The target is a bacterial SnoaL-like domain-containing protein, with this sequence: MALTEQKFKTWLSAYGRAWEARDGTAFAKLFADNALYYWTPFAEPKKGPAEIAAAFLAASNGQREIDFGARVLYVQAQLGAAHWSCAFTRARTGRRVHLDGVLVVQFDDGGKALSLREWWHTDER

The starting binder is a nanobody, numbered sequentially along its chain rather than by an antibody scheme: QVQLQESGGGLVQAGGSLRLSCAVSGITFSKTNFYWYRQAPGKQRELVAIIFDKSFALYADSAKGRFTISRDNTKNTVYLQMDNLKPEDTAVYYCNAFDDDDDYWGQGTQVTVSS

Co-folded model of the target and the binder:
């Protein structure tokens, strides 16, 4: 079943809510069993929901007041691209971090992410 | 003080089974996710399995179908049942958790699978 803009918005909302709650279970459920998550273009991808959840929980550890937003840039066939932002406070330092990036997701027929690639820049004050 | 203490490792022949335990103290066990990692000589530490606070479990590909992670909230203990063991499962197995403040690791337990 082809991806729609509304289905992609729903998935992005679930992605954002899982990050805002630092909820590893919810985050893992967004991904197919054989998913590849390219955190950056420079590192090997995380493979499957267990590695993805572990990496997500480690990376989000110590984040507070997490505020995620996204808007859809493109949807065609099973592929969606979005501009996203996330802001949070580091608990240890009190510094505010802003992430701004693009993600591209390829979905399976069940609406789970098979491939997620992201590119982002960070600004920390 | 948070403490994670693994036990149950040892020498076993290929095809055999072992059950690892991780006794946990100093953290709110029922609200904590727990991880098993392993590290073979000369290799990087790799994830084996996660058990979430509501007992949902996830497995790395190397563990699927052979290993089962579980938790007992009454004994504050996490388990890793390892069945159909292979020589490539030989490693030190570590129990892991973290909270908002810190990352906690046990000392590890050696599992050696002979052919």
């Amino acid at each position: 079943m082809a991806l729609t803009e509304q289905k992609f918005k729903t998935w992005l909302s679930a992605y954002g809510r899982a990050w805002e709650a630092r909820d590893g279970t919810a985050f893992a459920k967004l991904f197919a069993d054989n998913a590849l998550y390219y955190w950056t273009p420079f590192a090997e991808p995380k493979k499957g929901p267990a590695e993805i959840a572990a990496a997500f929980l480690a990376a989000s550890n110590g984040q507070r007041e997490i505020d995620f937003g996204a808007r859809v840039l493109y949807v065609q066939a099973q592929l969606g691209a979005a501009h996203w932002s996330c802001a949070f406070t580091r608990a240890r330092t009190g510094r505010r971090v802003h992430l701004d990036g693009v993600l591209v997701v390829q979905f399976d027929d069940g609406g789970k992410a098979l491939s997620l690639r992201e590119w982002w820049h960070t600004d920390e004050r | 003080q948070v403490q994670l203490q693994e036990s149950g490792g040892g020498l076993v022949q290929a095809g055999g089974s072992l059950r690892l335990s991780c006794a946990v103290s100093g953290i709110t066990f029922s609200k904590t996710n727990f991880y098993w990692y392993r590290q073979a000589p000369g290799k990087q530490r790799e994830l084996v399995a996660i058990i979430f606070d509501k007992s949902f479990a996830l497995y790395a590909d190397s563990a699927k179908g052979r290993f089962t992670i579980s938790r007992d909230n009454t004994k504050n203990t996490v388990y890793l049942q390892m069945d159909n063991l292979k020589p490539e499962d030989t490693a030190v197995y570590y129990c892991n958790a973290f909270d908002d403040d810190d990352d906690y690791w046990g000392q590890g337990t050696q599992v050696t699978v002979s052919s």

The site centers on a target helix that presents Ala50, Ala54, Leu57, Ala58 and Asn61, with Gly24 and Thr25 on a neighboring helix and several arginines at the edge. All structures and binding effects here are computed, not measured in a lab. Each trial builds on the best design so far, called the baseline.

Trial 1 changes the binder's Ile50 to Leu, Phe52 to His and Asp101 to His. Ile50 rests on the target's Ala50 and Ala54, Phe52 covers Gly24, Thr25 and Leu57, and Asp101 has a backbone hydrogen bond with Arg92. Predicted affinity is badly compromised, and no reliable pose emerges. A polar histidine may suit Phe52's greasy patch poorly, but any of the three changes could be responsible.

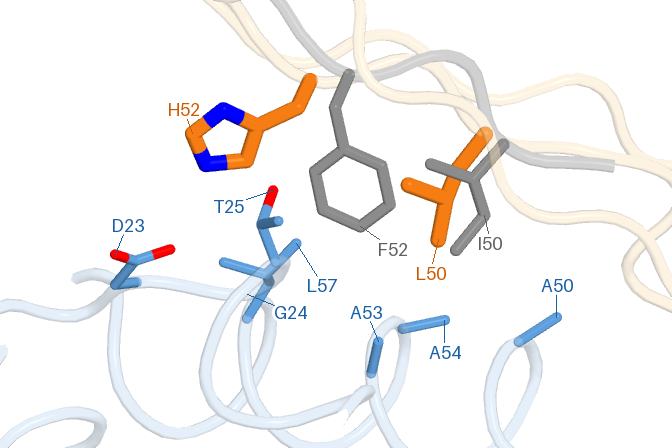
Phe52 to His and Ile50 to Leu near the target's Thr25, Ala50, Ala54 and Leu57, with old side chains gray, new ones orange and target residues blue. These views use one predicted model apiece and draw its polar contacts as dashes; the text goes by what most predictions agree on, which may be fewer bonds.

Trial 2 changes Phe56 to Asn in CDR2, replacing a ring that lies against the target's Thr25 and Lys29. Carrying it, the binder forms a stronger predicted interaction than the baseline does. Asn56 hydrogen-bonds to Thr25, although the binder's Leu58 loses touch with Pro49. A small amide probably suits this polar spot better than a ring. Asn56 joins the baseline.

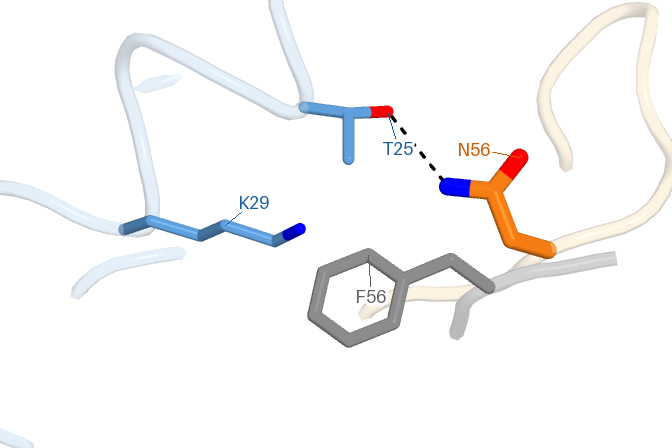
Phe56 to Asn beside the target's Thr25 and Lys29.

Trial 3 combines Lys54 to Asp, Phe98 to Tyr and Asp101 to Glu. Lys54 has no lasting contact, Phe98 sits on the target's Leu57, Ala58 and Asn61, and Asp101 bonds with Arg92. My guess, from the prediction, is that the set weakens binding. Glu101 keeps the backbone bond and Asp54 grazes Thr25, but Tyr98 leaves Leu57. Hydrogen bonds from Asn56 to Thr25 and from Asp100 to the target's Gly62 backbone also vanish, which may explain the drop.

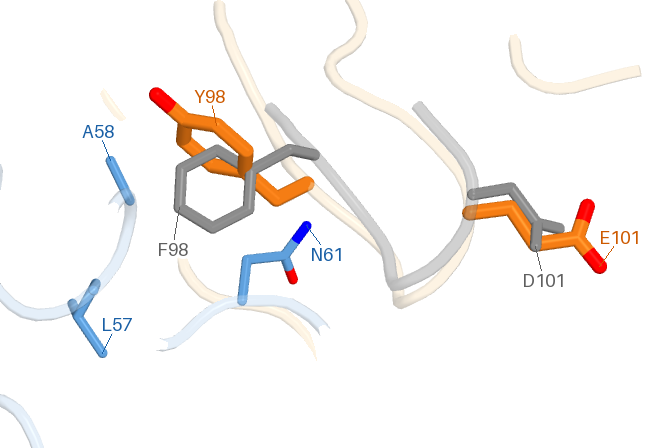
Phe98 to Tyr and Asp101 to Glu, with the target's Leu57, Ala58 and Asn61.

Trial 4 changes only Leu58 to Val, where the leucine touches the target's Ala50. This makes the binder bind far worse in the model, with no dependable pose. The shorter side chain may fail to support the contact in this version of CDR2.

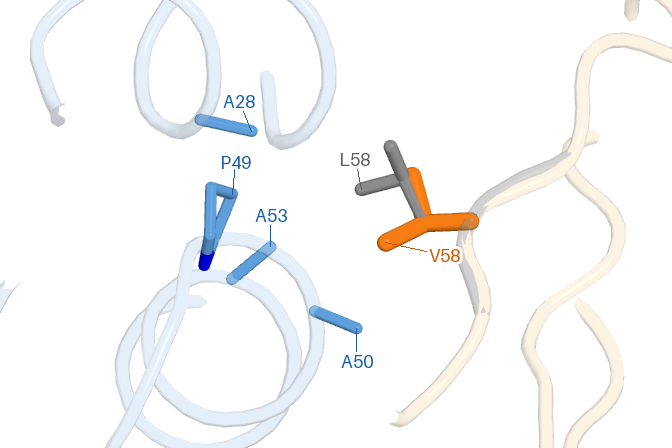
Leu58 to Val, laid onto the earlier design's pose near the target's Pro49, Ala50 and Ala53.

Trial 5 pairs Lys54 to Asp with Phe98 to Tyr, again replacing an unengaged lysine and the ring over the target's Leu57, Ala58 and Asn61. The prediction classes this mutant as affinity-reducing. The same Leu57 contact and two hydrogen bonds disappear as in trial 3, so that setback did not require Glu101. The baseline stays.

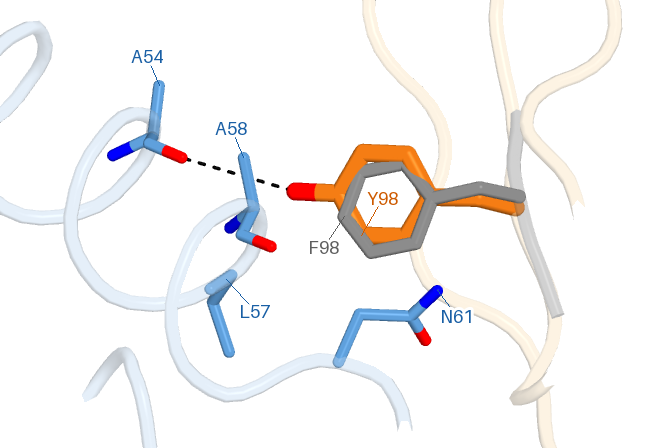
Phe98 to Tyr against the target's Leu57, Ala58 and Asn61.

Trial 6 brings together Lys54 to Asp, Leu58 to Val and Asp101 to Glu. Of the old residues, Lys54 is unengaged, Leu58 touches the target's Ala50 and Asp101 bonds with Arg92. Predicted affinity improves. Asp54 packs against Thr25 and hydrogen-bonds to it, despite the like charge of the target's Asp23 nearby, while Asn56 trades its bond to Thr25 for packing. Val58 still reaches Ala50, and Phe52 gains Ala53. Glu101 only brushes Arg92, and Asp100 comes off Gly62.

All three changes are kept, though each appeared in a losing trial. CDR2 may settle differently when they come together, but none can claim the credit alone.

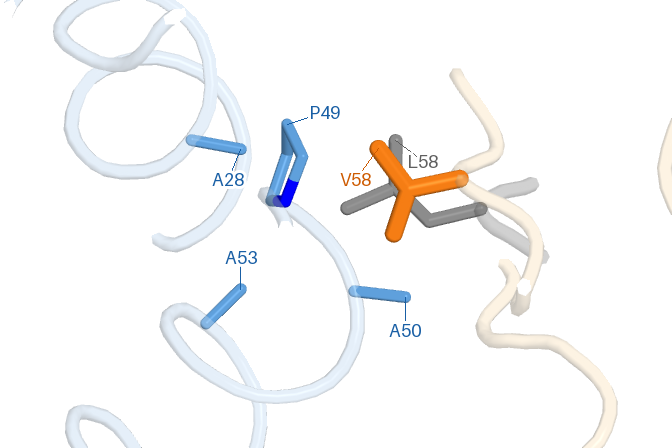
Leu58 to Val near the target's Pro49, Ala50 and Ala53.

Trial 7 changes Thr28 to Ile at a CDR1 position with no regular target contact. The modelled interaction roughly matches the baseline's. Isoleucine makes no lasting contact either, so the extra hydrophobic surface presumably has nothing to bury against. Thr28 stays.

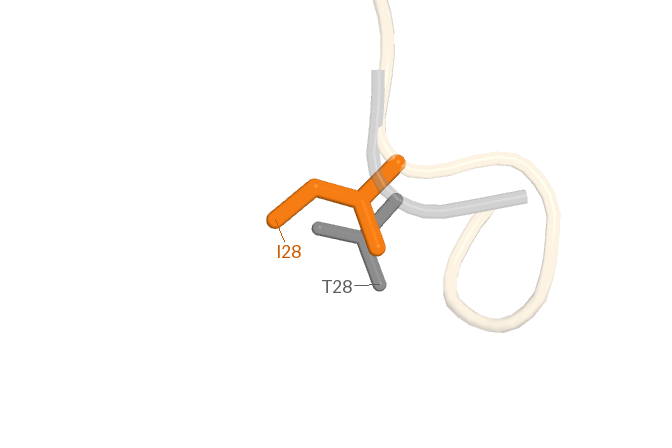
Thr28 to Ile, with no target residue close enough to draw.

Trial 8 changes Tyr35 to Ser and Asn56 to Ser, residues that lean on the target's Ala54 and Thr25, respectively. Going by the model, my guess is that the pair greatly weakens binding. No convincing pose remains. Removing the tyrosine ring could leave a hollow over the alanine, though the two changes are not tested separately.

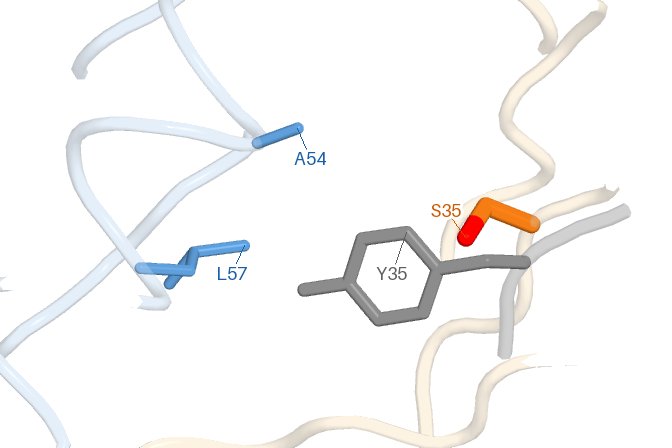
Tyr35 to Ser near the target's Ala54 and Leu57.

Trial 9 changes Phe98 to Ile and Asp99 to Tyr in CDR3. Phe98 covers the target's Leu57, Ala58 and Asn61, and Asp99 has a backbone hydrogen bond with Asn61. Together, the changes are predicted to make the binder bind better. Ile98 holds Ala58 and Asn61, the binder's Asn33 takes up Leu57, and Tyr99 just skims Asn61.

Backbone hydrogen bonds now link Asp100 with Arg92 and Glu101 with Asn61. Asp100 gives up its salt bridges to Arg22 and Arg64, and Asp54 stops packing on Thr25 but keeps its hydrogen bond. The loop seems to find a better seat, and both changes enter the baseline.

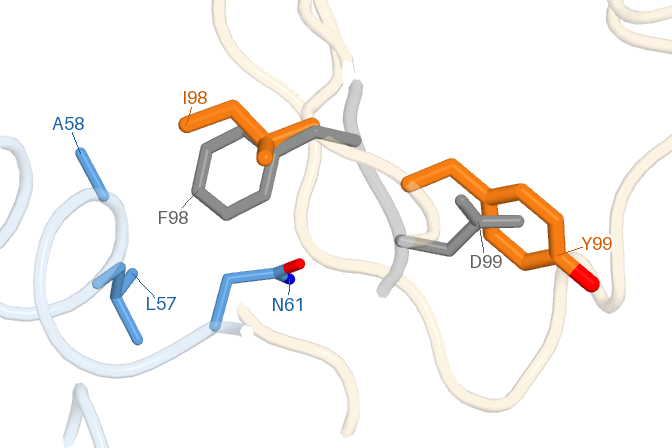
Phe98 to Ile and Asp99 to Tyr by the target's Leu57, Ala58 and Asn61.

Trial 10 tries Lys31 to Glu, Asn33 to His and Val58 to Leu. Lys31 has no steady partner, Asn33 touches the target's Leu57, and Val58 touches Ala50. The mutant's computed class is strongly affinity-reducing. Each replacement keeps the same partners or lack of them, yet the Asp54 bond to Thr25 and the Glu101 bond to Asn61 are gone. Larger side chains may nudge the binder out of register, but the contacts identify no single culprit.

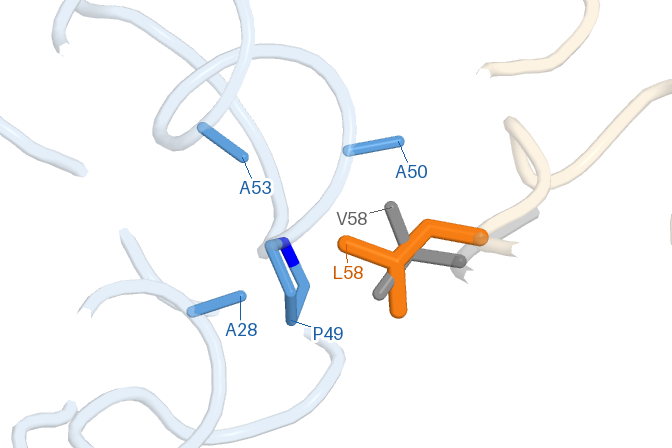
Val58 to Leu near the target's Pro49, Ala50 and Ala53.

Trial 11 makes the changes Tyr35 to Trp, Phe52 to Tyr and Val58 to Thr. Tyr35 sits on the target's Ala54, Phe52 spans Gly24, Thr25, Ala53 and Leu57, and Val58 meets Ala50. Modelled affinity falls sharply, and the binder adopts a different pose. Trp35 lies over Ala54 and Ala55, Tyr52 moves to Ala54, and Thr58 has no stable contact. The added bulk and hydroxyls probably fit the original nonpolar surface poorly.

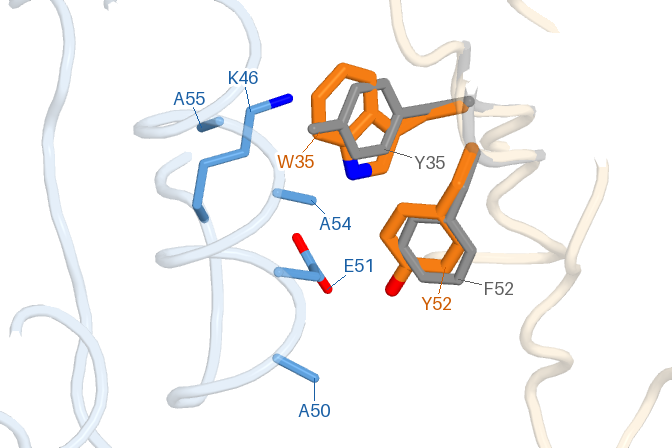
Phe52 to Tyr and Tyr35 to Trp near the target's Ala50, Ala54 and Ala55, with the old binder laid onto the new pose.

Trial 12 changes Asp54 to Gly, Ser55 to Gly and Asn56 to Asp. Asp54 hydrogen-bonds to the target's Thr25, Ser55 is unengaged, and Asn56 packs against Thr25. With these changes, the predicted interaction is much weaker than the baseline's. Asp56 stays on Thr25 and adds a salt bridge to Lys29, but neither glycine engages the target. The lost hydrogen bond and a floppier loop may outweigh the new charge pair.

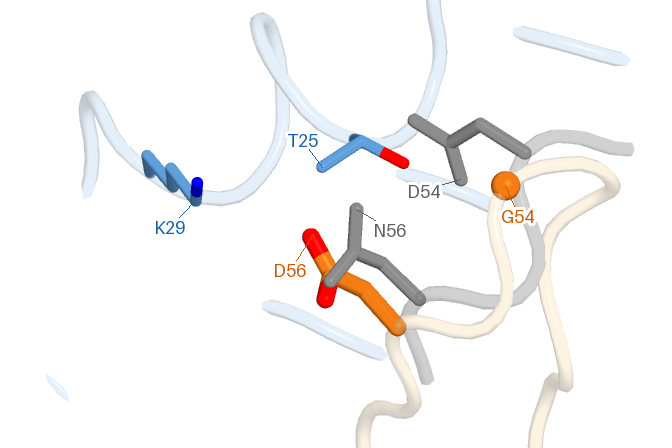
Asn56 to Asp and Asp54 to Gly beside the target's Thr25 and Lys29.

Trial 13 pairs Ile98 to Tyr with Glu101 to Asp. Ile98 rests on the target's Ala58 and Asn61, while Glu101 has a backbone bond with Asn61 and touches Gly62 and Arg92. My reading of the prediction is that binding weakens severely. With no trustworthy pose, there are no new contacts to help apportion the loss.

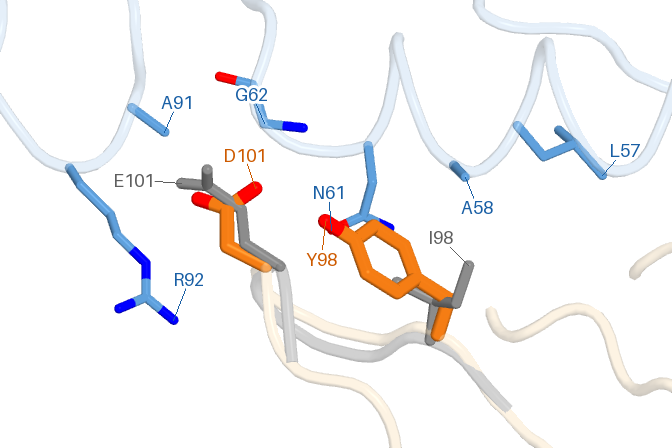
Glu101 to Asp and Ile98 to Tyr, laid onto the earlier design's pose near the target's Ala58, Asn61, Gly62 and Arg92.

Trial 14 tests Ile98 to Tyr alone, at the contact with the target's Ala58 and Asn61. The binder is expected to bind far worse, and again has no credible pose. Tyrosine is thus enough to account for the drop in trial 13. Since both phenylalanine and isoleucine have served here, the likely trouble is tyrosine's hydroxyl, which adds length and polarity in a close-fitting spot.

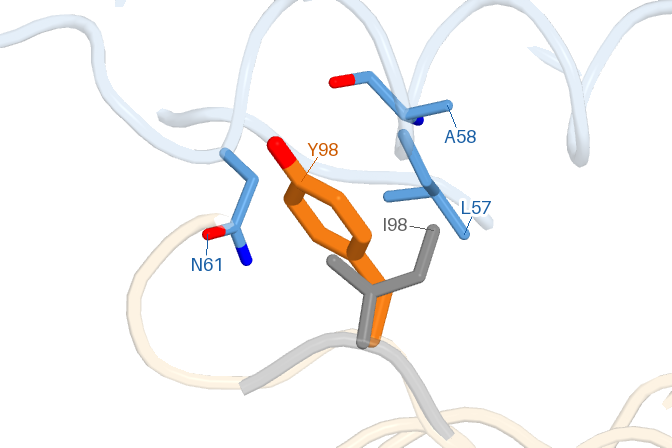
Ile98 to Tyr, laid onto the earlier design's pose against the target's Leu57, Ala58 and Asn61.

Trial 15 changes Asp100 to Ser, where the aspartate has a backbone hydrogen bond with the target's Arg92. The model classes the mutant as affinity-reducing. Ser100 makes only glancing contact with Asn61 and Arg92. Although the lost bond involves backbone, the acidic side chain may help hold the loop near the arginine.

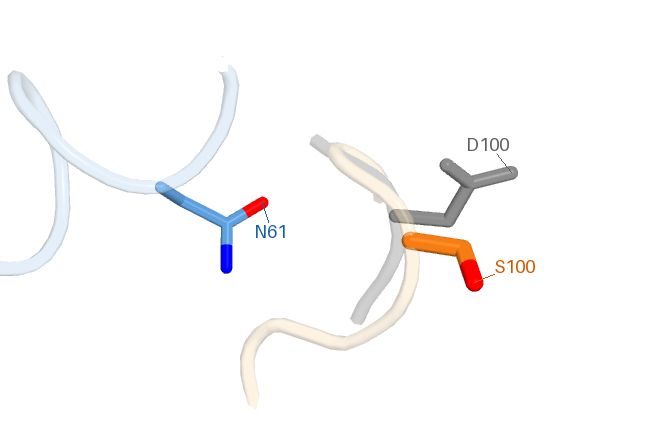
Asp100 to Ser near the target's Asn61.

Trial 16 changes Phe52 to Thr, replacing the ring across the target's Gly24, Thr25, Ala53 and Leu57. Predicted affinity is heavily compromised. Thr52 scarcely reaches Leu57, the binder's Ile50 shifts from Ala50 toward Leu57, and Asp54 loses its bond to Thr25. A new salt bridge between Asp100 and Arg92 does not compensate. Threonine is probably too small to cover this patch.

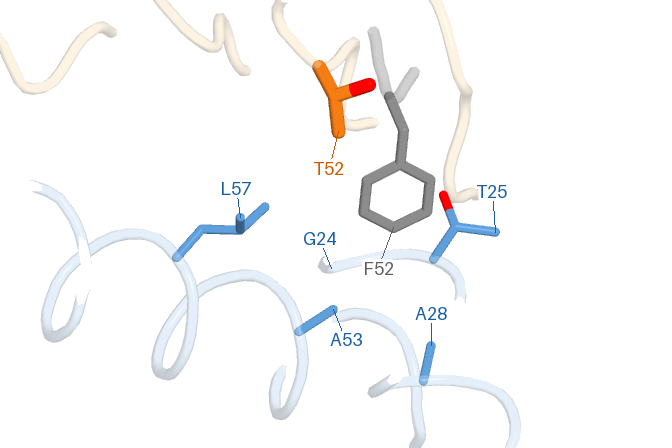
Phe52 to Thr among the target's Gly24, Thr25, Ala53 and Leu57.

The best design is the baseline from trial 9, carrying Asp54, Asn56, Val58, Ile98, Tyr99 and Glu101. It has a confidently modelled interface and is predicted to bind far better than the start.

Its sequence is: QVQLQESGGGLVQAGGSLRLSCAVSGITFSKTNFYWYRQAPGKQRELVAIIFDDSNAVYADSAKGRFTISRDNTKNTVYLQMDNLKPEDTAVYYCNAIYDEDDYWGQGTQVTVSS

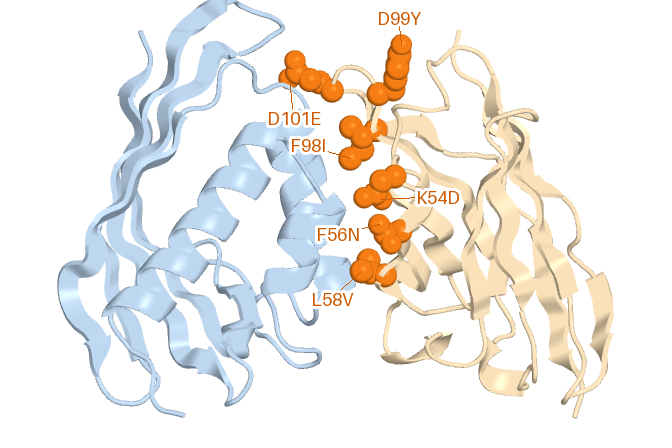
The final complex, with the target pale blue, the binder pale orange and side chains that differ from the start as orange spheres.

The predictions favor a binder that covers the target's alanine-rich helix with well-fitted hydrophobic side chains: Tyr35, Leu47, Ile50, Phe52, Val58 and Ile98. Single changes support Phe52 and Ile98 most directly, while valine at binder position 58 is favored only alongside other changes. Near the target's Thr25, small polar residues such as Asp54 and Asn56 fare well. At the edge, the binder's acidic Asp100, Glu101 and Asp102 meet Arg92, with Glu101 also bonding to Asn61, and its Lys64 pairs with the target's Asp33.

The predictions argue against tyrosine at binder position 98, a small polar residue at 52 and serine at 100. Grouped changes also counsel caution about resizing Tyr35 or putting glycines at 54 and 55. In these models, an extra salt bridge does not rescue a design that loses its fit around Thr25.